# A minibinder at the strand edge of a gamma-butyrobetaine hydroxylase-like domain

The target is a gamma-butyrobetaine hydroxylase-like N-terminal domain-containing protein from Alphaproteobacteria: MGLFSIERTQPVTDSKPWPTEIRLAKDKKQLTVAFDTGESHTFDAEYLRVCSPSAEVQGHSPAQKQTVPGKRDVGIMQIEPVGNYAVRIHFDDLHNTGIFSWDYFLKLARDRDEMWGGYLKDLEAKGLSRDPKPRK

The starting design is an 88-residue minibinder: QEFFEDFEFFESYFKSKNPELYRKGKKMFKLVKRIKKKGRKATEKDFKELERLMKEISNIFEENDLSYPIEFLMFQREFKLYKKKYLQ

The two are predicted to dock like this:
Amino acid sequence: MGLFSIERTQPVTDSKPWPTEIRLAKDKKQLTVAFDTGESHTFDAEYLRVCSPSAEVQGHSPAQKQTVPGKRDVGIMQIEPVGNYAVRIHFDDLHNTGIFSWDYFLKLARDRDEMWGGYLKDLEAKGLSRDPKPRK
Amino acid sequence: QEFFEDFEFFESYFKSKNPELYRKGKKMFKLVKRIKKKGRKATEKDFKELERLMKEISNIFEENDLSYPIEFLMFQREFKLYKKKYLQ
């Protein structure tokens, strides 16, 4: 079973992109995932955090989805593999219930403008901010 | 002991990146071999030493803005499972 590259190496046909490399930036604020198609996508930790696929964020339906405020400065502490299809991301705000599949990373990359723009619109509509709330 | 099967790939990869990664990688694989040889006699200190060394290697990748292969991430997972099997 130590042959992960065989299972994750694409056949010569139209298989899904598979990851080859991963990089967590020195400042812990960006995660890059490279794929065997030559694609490479860099994600802000904040974007990953507020779009986490965890039920704590997504709920059980779109109507239950949470608009998570105050995450402008969030960082990534750890990337934990889950099976060979995903990673669990441990954020420095202690959120660790999101399991990010490789397909979900691709969705986040392709739909970034729509998902991020939607998040900002939801924050504004609810009177919420990206900034951590100061204490008086 | 199947989680050790990919270490030759890691050694070659580490060597290609920089000399410190190569030295740390060799140290890691010597420690892995020692733990394998001890079997049931491997101790919590042995496993903590390996965990610390894997963290040091990860830090070198991060400090130098280097990508690492998904196989190294999966190796860390396999080690976690192996440790759980042996130390309970």

The site on the target includes a strand from T20 to L24, a loop carrying K26 and K28, and another strand from M77 to V82, along with P19, G83, N84 and W102. The binder meets it with its third helix, its fourth helix and the loop between them, whose backbone hydrogen-bonds to target I22.

Every structure and binding effect here comes from computer prediction, with nothing measured. Each design is made from, and compared with, the best so far, called the working design. Replacements carry forward only when binding is predicted to improve.

## The loop and the fourth helix

The first design has S to F at position 67 and R to N at position 77. Loop residue S67 rests on target E21, and R77, in the fourth helix, on target P81. The pair likely makes a tighter binder and enters the working design. F67 spreads over target E21, I22, R23 and T32, while N77 stays on the proline. The ring may help by burying more surface, though either replacement could be responsible.

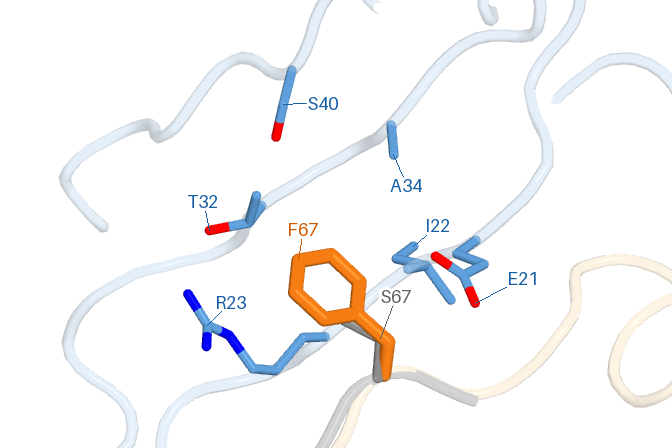
S67F beside target E21, I22, R23 and T32, with the old side chain gray, the new one orange and target residues blue. Here and below, any dashes link polar atoms that lie close in one sampled model; a bond that most other predictions lack is treated as absent in the text.

Next come F to R at position 75 and E to R at position 78. F75 lies against target F4, and E78 grazes target F4 and S5. Engineered into the working design, these replacements loosen predicted binding. Neither arginine finds a lasting partner, the binder shifts, and its K80 loses a salt bridge to target E80. Giving up a nonpolar contact for unpaired charges may be the cost.

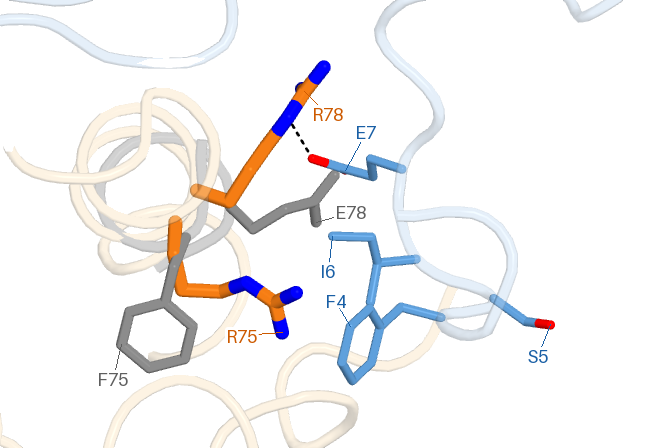
F75R and E78R near target F4, S5, I6 and E7.

Another design combines E to P at position 62, E to L at position 71 and F to L at position 75. E62 touches target L24 and forms a salt bridge with target K28, E71 brushes target T20, and F75 sits on target F4. The thing to know about this set is that it greatly weakens the predicted interaction. No reliable bound arrangement emerges. Proline lacks the backbone NH that a helix needs, making P62 a plausible but unisolated cause.

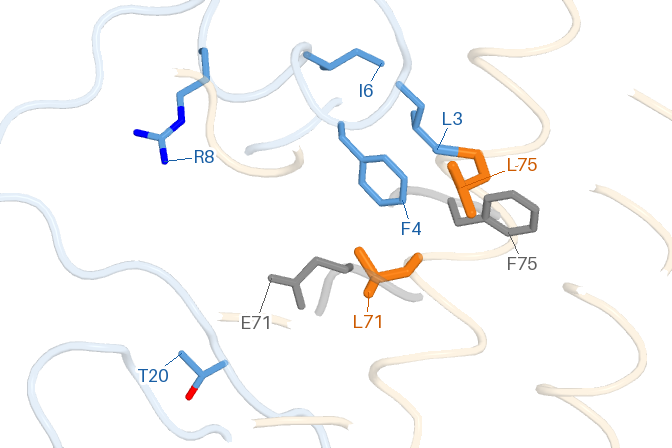
E71L and F75L near target F4, I6, R8 and T20.

Now take L to M at position 73 and F to H at position 75, where the old residues contact target P81 and F4, respectively. This variant is predicted to bind worse. M73 reaches target I79 and V87 as well as the proline, but H75 has no stable contact. The lost aromatic packing may outweigh the methionine's reach, or the flexible methionine may itself fit less well.

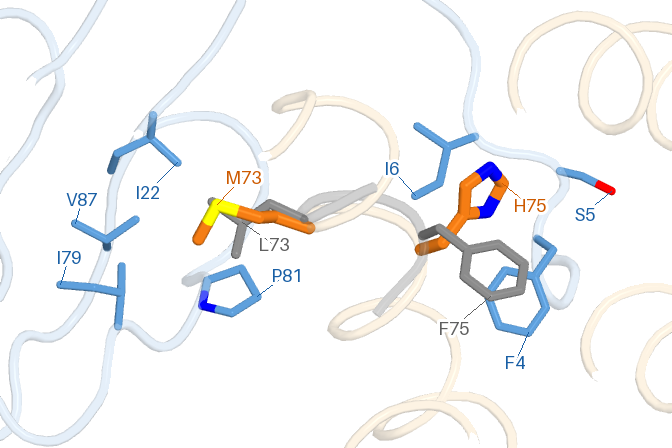
L73M and F75H with target F4, I79, P81 and V87.

The next replacements are D to L at position 65 and I to S at position 70. D65 lies against target K26 and hydrogen-bonds to its backbone. I70 nestles among target P19, T20 and W102, with a backbone hydrogen bond to T20. Introducing both is expected to lower binding sharply. The model cannot place the binder with confidence. Leucine has no polar side chain, and serine is probably too small and polar for the nonpolar patch, so either could be at fault.

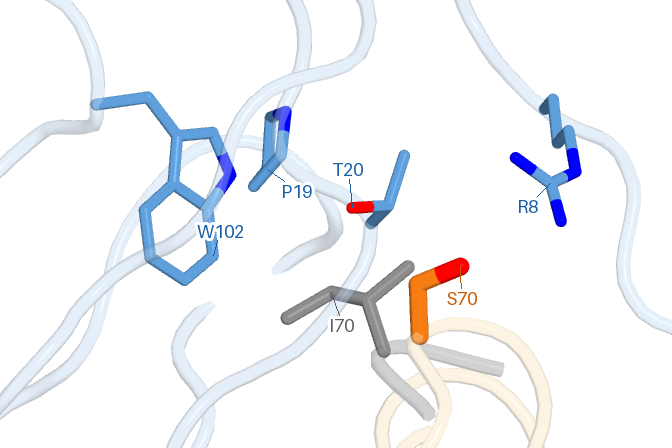
I70S overlaid on the working design's pose, near target P19, T20 and W102.

## The third helix and the target's 77–82 strand

Consider K to R at position 55 and S to Q at position 58, both in the third helix and neither in regular contact with the target. The binder carrying them is predicted to outperform the working design, and takes its place. R55 just reaches target Q78, Q58 just reaches target I79, and binder N77 gains a hydrogen bond to the backbone of target G83. Longer polar side chains may help bridge the gap to this strand.

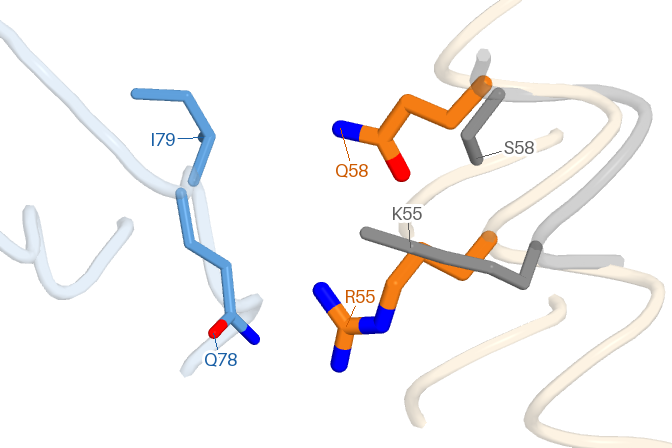
K55R and S58Q beside target Q78 and I79.

The following design has Y to I at position 68 and K to Q at position 80. Y68 packs against target I22 and pairs with its backbone. K80 forms the salt bridge to target E80 and a hydrogen bond to the backbone of target P81. Together the replacements likely make a looser binder. I68 keeps the backbone bond but loses the packing, and Q80 lets go of the target. Either loss could matter.

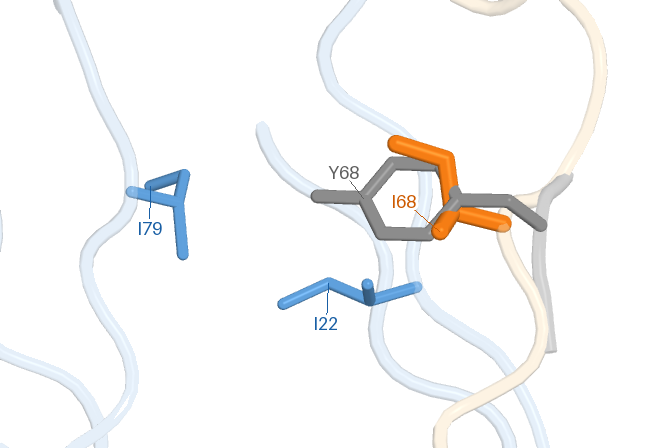
Y68I with target I22 and I79.

K to Q at position 80 appears again, now with R to K at position 40. K80 holds target E80 and P81, while R40 sits in a loop without a target partner. Built into the working design, the pair roughly preserves predicted binding. Neither new residue makes a lasting contact. The salt bridge therefore looks dispensable, perhaps because water competes for its charges, which points toward position 68 in the previous design.

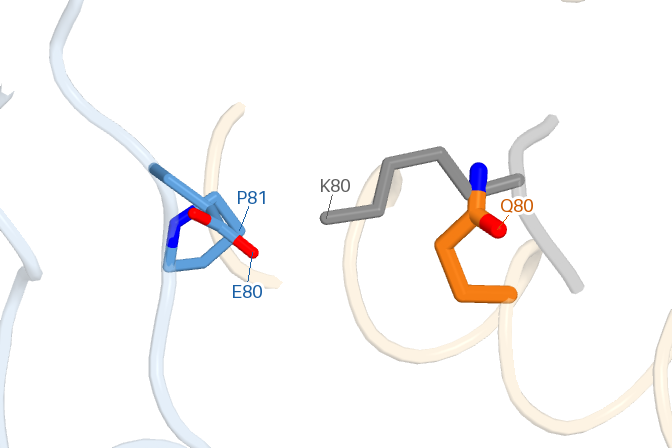
K80Q beside target E80 and P81.

Next are L to Q at position 66 and Q to Y at position 76. L66 only skims target I22 and R23, and Q76 skims target P81. These replacements leave the predicted interaction about where it was, so they are not kept. Q66 remains marginal, while Y76 settles against the proline. Aromatic rings often stack well on proline, but the added contact brings no evident benefit here.

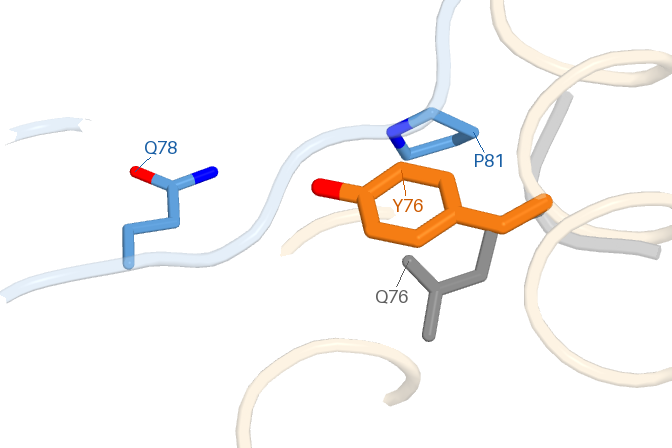
Q76Y near target Q78 and P81.

## The loop and its neighbours along the target's 20–24 strand

This design combines R to K at position 40, F to M at position 61 and Y to I at position 68. Of the old residues, only Y68 consistently touches the target, at I22. The variant is predicted to bind far worse. I68 retains both packing and backbone bond, K40 and M61 make no contact, and binder Y13 loses its hydrogen bond to target E21. The contacts hardly explain so large a drop; removing two aromatic rings may disturb the binder's own packing.

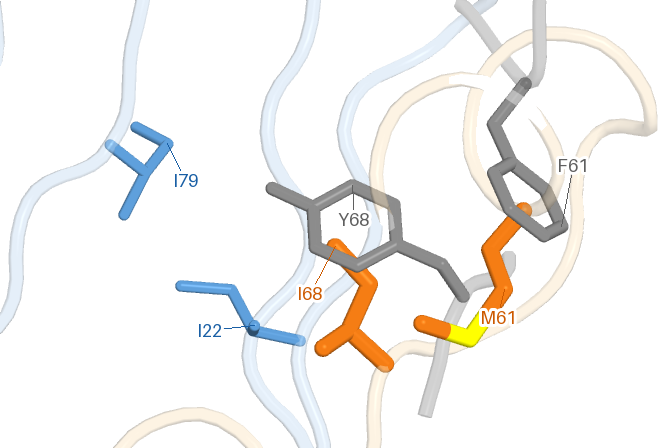
F61M and Y68I near target I22 and I79.

Now come E to K at position 62 and D to Y at position 65. E62 meets target L24 and K28, and D65 holds target K26. Introducing the pair is expected to reduce binding greatly. No dependable pose remains. Two negative charges disappear beside the target's lysine-rich loop and a positive one arrives, so electrostatics is a reasonable suspect, as is the loss of aspartate's hydrogen bonding.

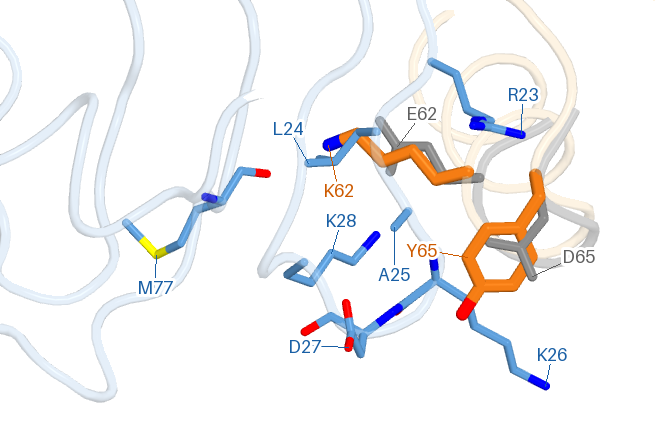
E62K and D65Y overlaid on the working design's pose, near target R23, L24, K26 and K28.

Two loop replacements follow, L to G at position 66 and F to T at position 67. L66 lightly touches target I22 and R23, and F67 covers target E21, I22, R23 and T32. This binder falls far short of the working design in predicted binding. G66 gains a backbone hydrogen bond to target L24, and T67 touches only target E21 and R23. The pose shifts, and D65 loses its bond to target K26. Glycine's flexibility may let the loop rearrange unfavourably.

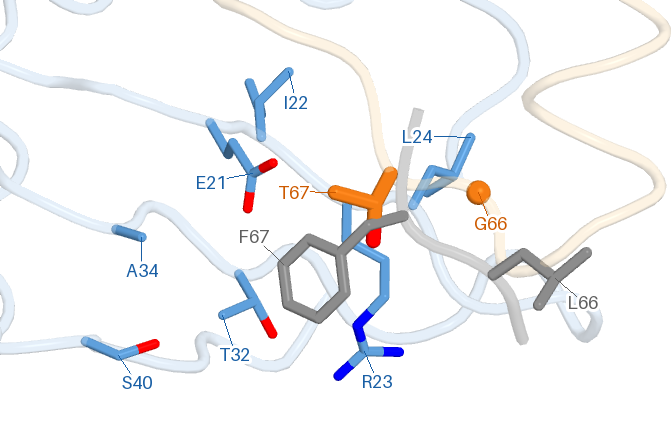
L66G and F67T with target E21, I22, R23, L24 and T32.

The next set is Y to I at position 68, I to E at position 70 and Q to M at position 76. Y68 pairs with target I22, I70 occupies the patch of target P19, T20 and W102, and Q76 grazes target P81. The set likely makes a much looser binder. Its placement becomes uncertain. Burying a charged glutamate against proline and tryptophan is costly, so E70 is the leading suspect.

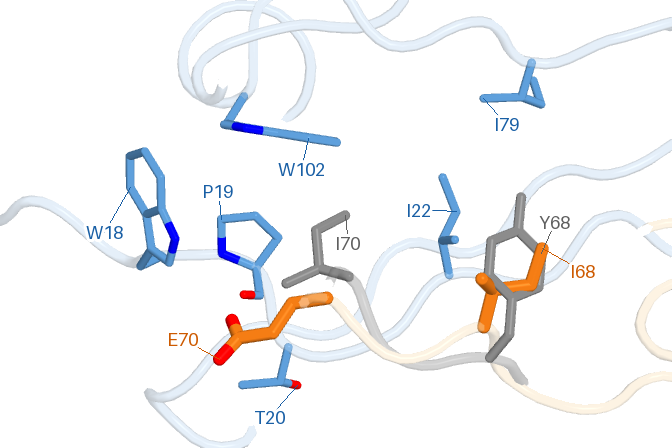
Y68I and I70E overlaid on the working design's pose, near target P19, T20, I22 and W102.

Take E to K at position 63 and I to M at position 70. E63 is in only faint contact with target K26, while I70 sits on target P19, T20 and W102. In the working design, these replacements loosen predicted binding markedly. Both new residues keep the old partners, so contacts alone give no explanation. K63 may be repelled by the target's lysine, or methionine may fit less snugly than branched isoleucine.

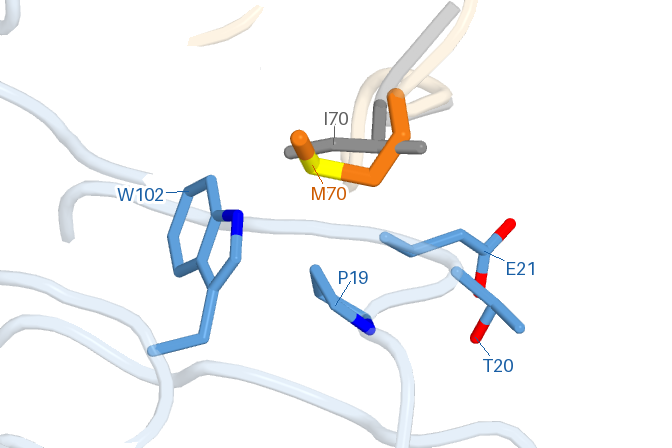
I70M among target P19, T20, E21 and W102.

Another design exchanges the loop's aromatics, with F to Y at position 67 and Y to F at position 68. F67 covers target E21 through R23 and T32, and Y68 pairs with target I22. The exchange greatly weakens the predicted interaction. Both rings keep their contacts, leaving the cause unclear. Chemically, just one hydroxyl is added and another removed, a reminder that conservative replacements need not be harmless.

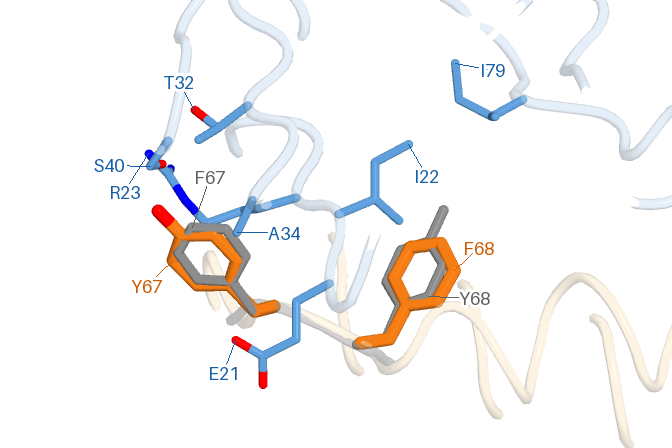
F67Y and Y68F with target E21, I22, R23 and T32.

Next, E to V at position 62 accompanies Y to I at position 68. E62 touches target L24 and pairs with target K28, and Y68 lies on target I22. This variant is predicted to bind about as well as the working design, which stays unchanged. V62 packs against target L24 and K28, and I68 keeps the tyrosine's contacts. Binder Y13 releases target E21, while D65 gains a salt bridge to target R23. These gains may offset the losses.

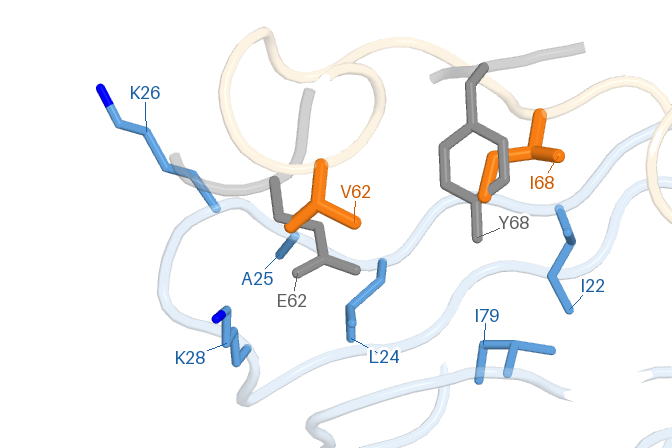
E62V and Y68I near target I22, L24 and K28.

## The two helices and the loop between them

Here the replacements are R to H at position 55 and L to F at position 73. R55 brushes target Q78, and L73 now lies among target I22, I79 and P81. Introducing them is expected to lower binding. H55 loses touch, while F73 leaves target I22, adds target E80, V87 and W102, and accompanies a shift in pose. As with methionine, a wider reach brings no gain, suggesting that leucine already suits the space.

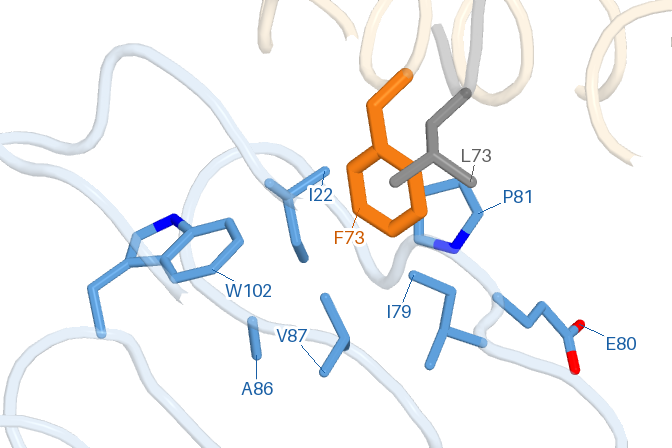
L73F among target I22, I79, E80, P81, V87 and W102.

The next design has E to N at position 63, D to L at position 65 and L to M at position 66. E63 grazes target K26, D65 hydrogen-bonds to that residue's backbone, and L66 grazes target I22 and R23. This binder is predicted to underperform the working design by a wide margin. The model finds no convincing placement. Every design that replaces D65 shares this result, which implicates the aspartate, although it never changes alone.

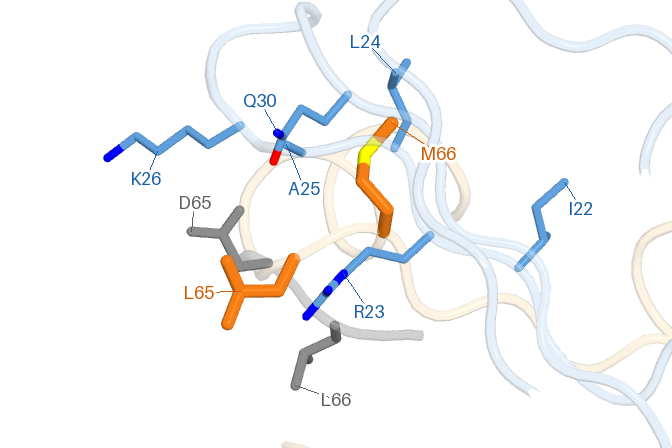
D65L and L66M overlaid on the working design's pose, near target I22, R23 and K26.

Now combine E to V at position 62, F to A at position 67 and Y to I at position 68. E62 contacts target L24 and K28, F67 spans target E21 through R23 and T32, and Y68 pairs with target I22. The combination likely makes a tighter binder and becomes the working design. V62 rests on target L24, A67 on target E21 and R23, and I68 on target I22, its backbone bond intact. Binder Y13 and D65 lose their hydrogen bonds to target E21 and K26, respectively. Since V62 and I68 together are neutral, alanine appears to supply the gain in this setting. Contacts do not show why; a smaller side chain may let the loop seat more comfortably.

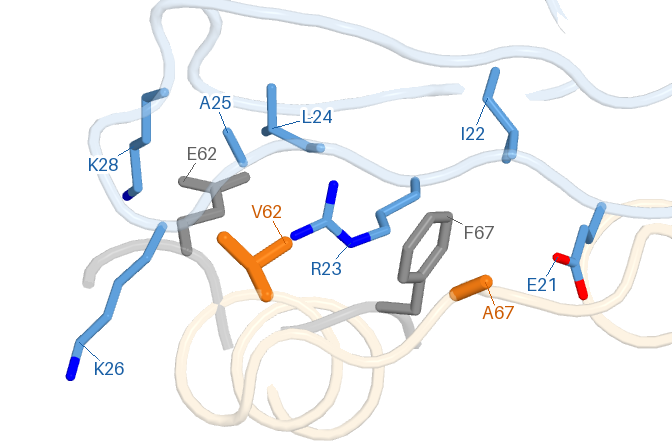
E62V and F67A near target E21, R23, L24 and K28.

## The interface as a whole

This last design is the best overall, with a confidently modelled interface and predicted binding far better than the start: QEFFEDFEFFESYFKSKNPELYRKGKKMFKLVKRIKKKGRKATEKDFKELERLMREIQNIFVENDLAIPIEFLMFQNEFKLYKKKYLQ

It differs from the starting design by R55, Q58, V62, A67, I68 and N77.

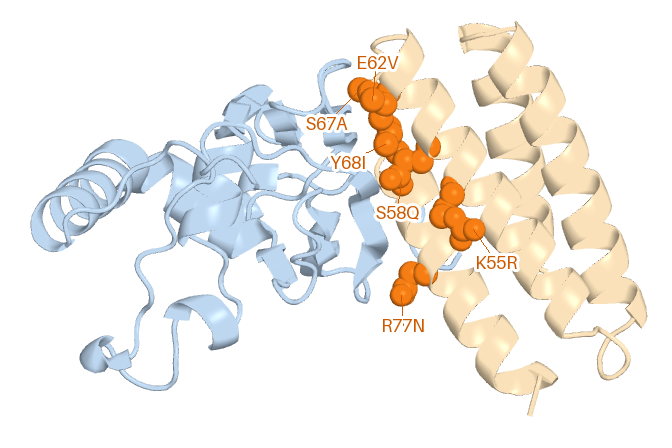
The final complex, with the target pale blue, the binder pale orange and side chains that differ from the start as orange spheres.

The predictions favor a binder whose backbone pairs with target I22 and T20 through positions 68 and 70. They favor isoleucine at 70 against target P19 and W102, leucine at 73 against target P81, and aspartate at 65, which ends up paired with target R23. Compact nonpolar residues at 62, 67 and 68 work as a set; I68 fares poorly in the designs lacking V62.

Around this core, the favored side chains are long and polar at 55 and 58, with Q58 bonding to the backbone of target I79, and asparagine at 77 bonding to that of target G83. F75 seems worth keeping, whereas the K80 salt bridge appears optional.

With the caution that replacements always come in groups, the predictions argue against proline at 62, glycine at 66, lysine at 62 or 63 near the target's lysines, polar residues or methionine at 70, and longer or bulkier residues at 73. A close fit along the target's strand edge seems to matter more than extra contacts.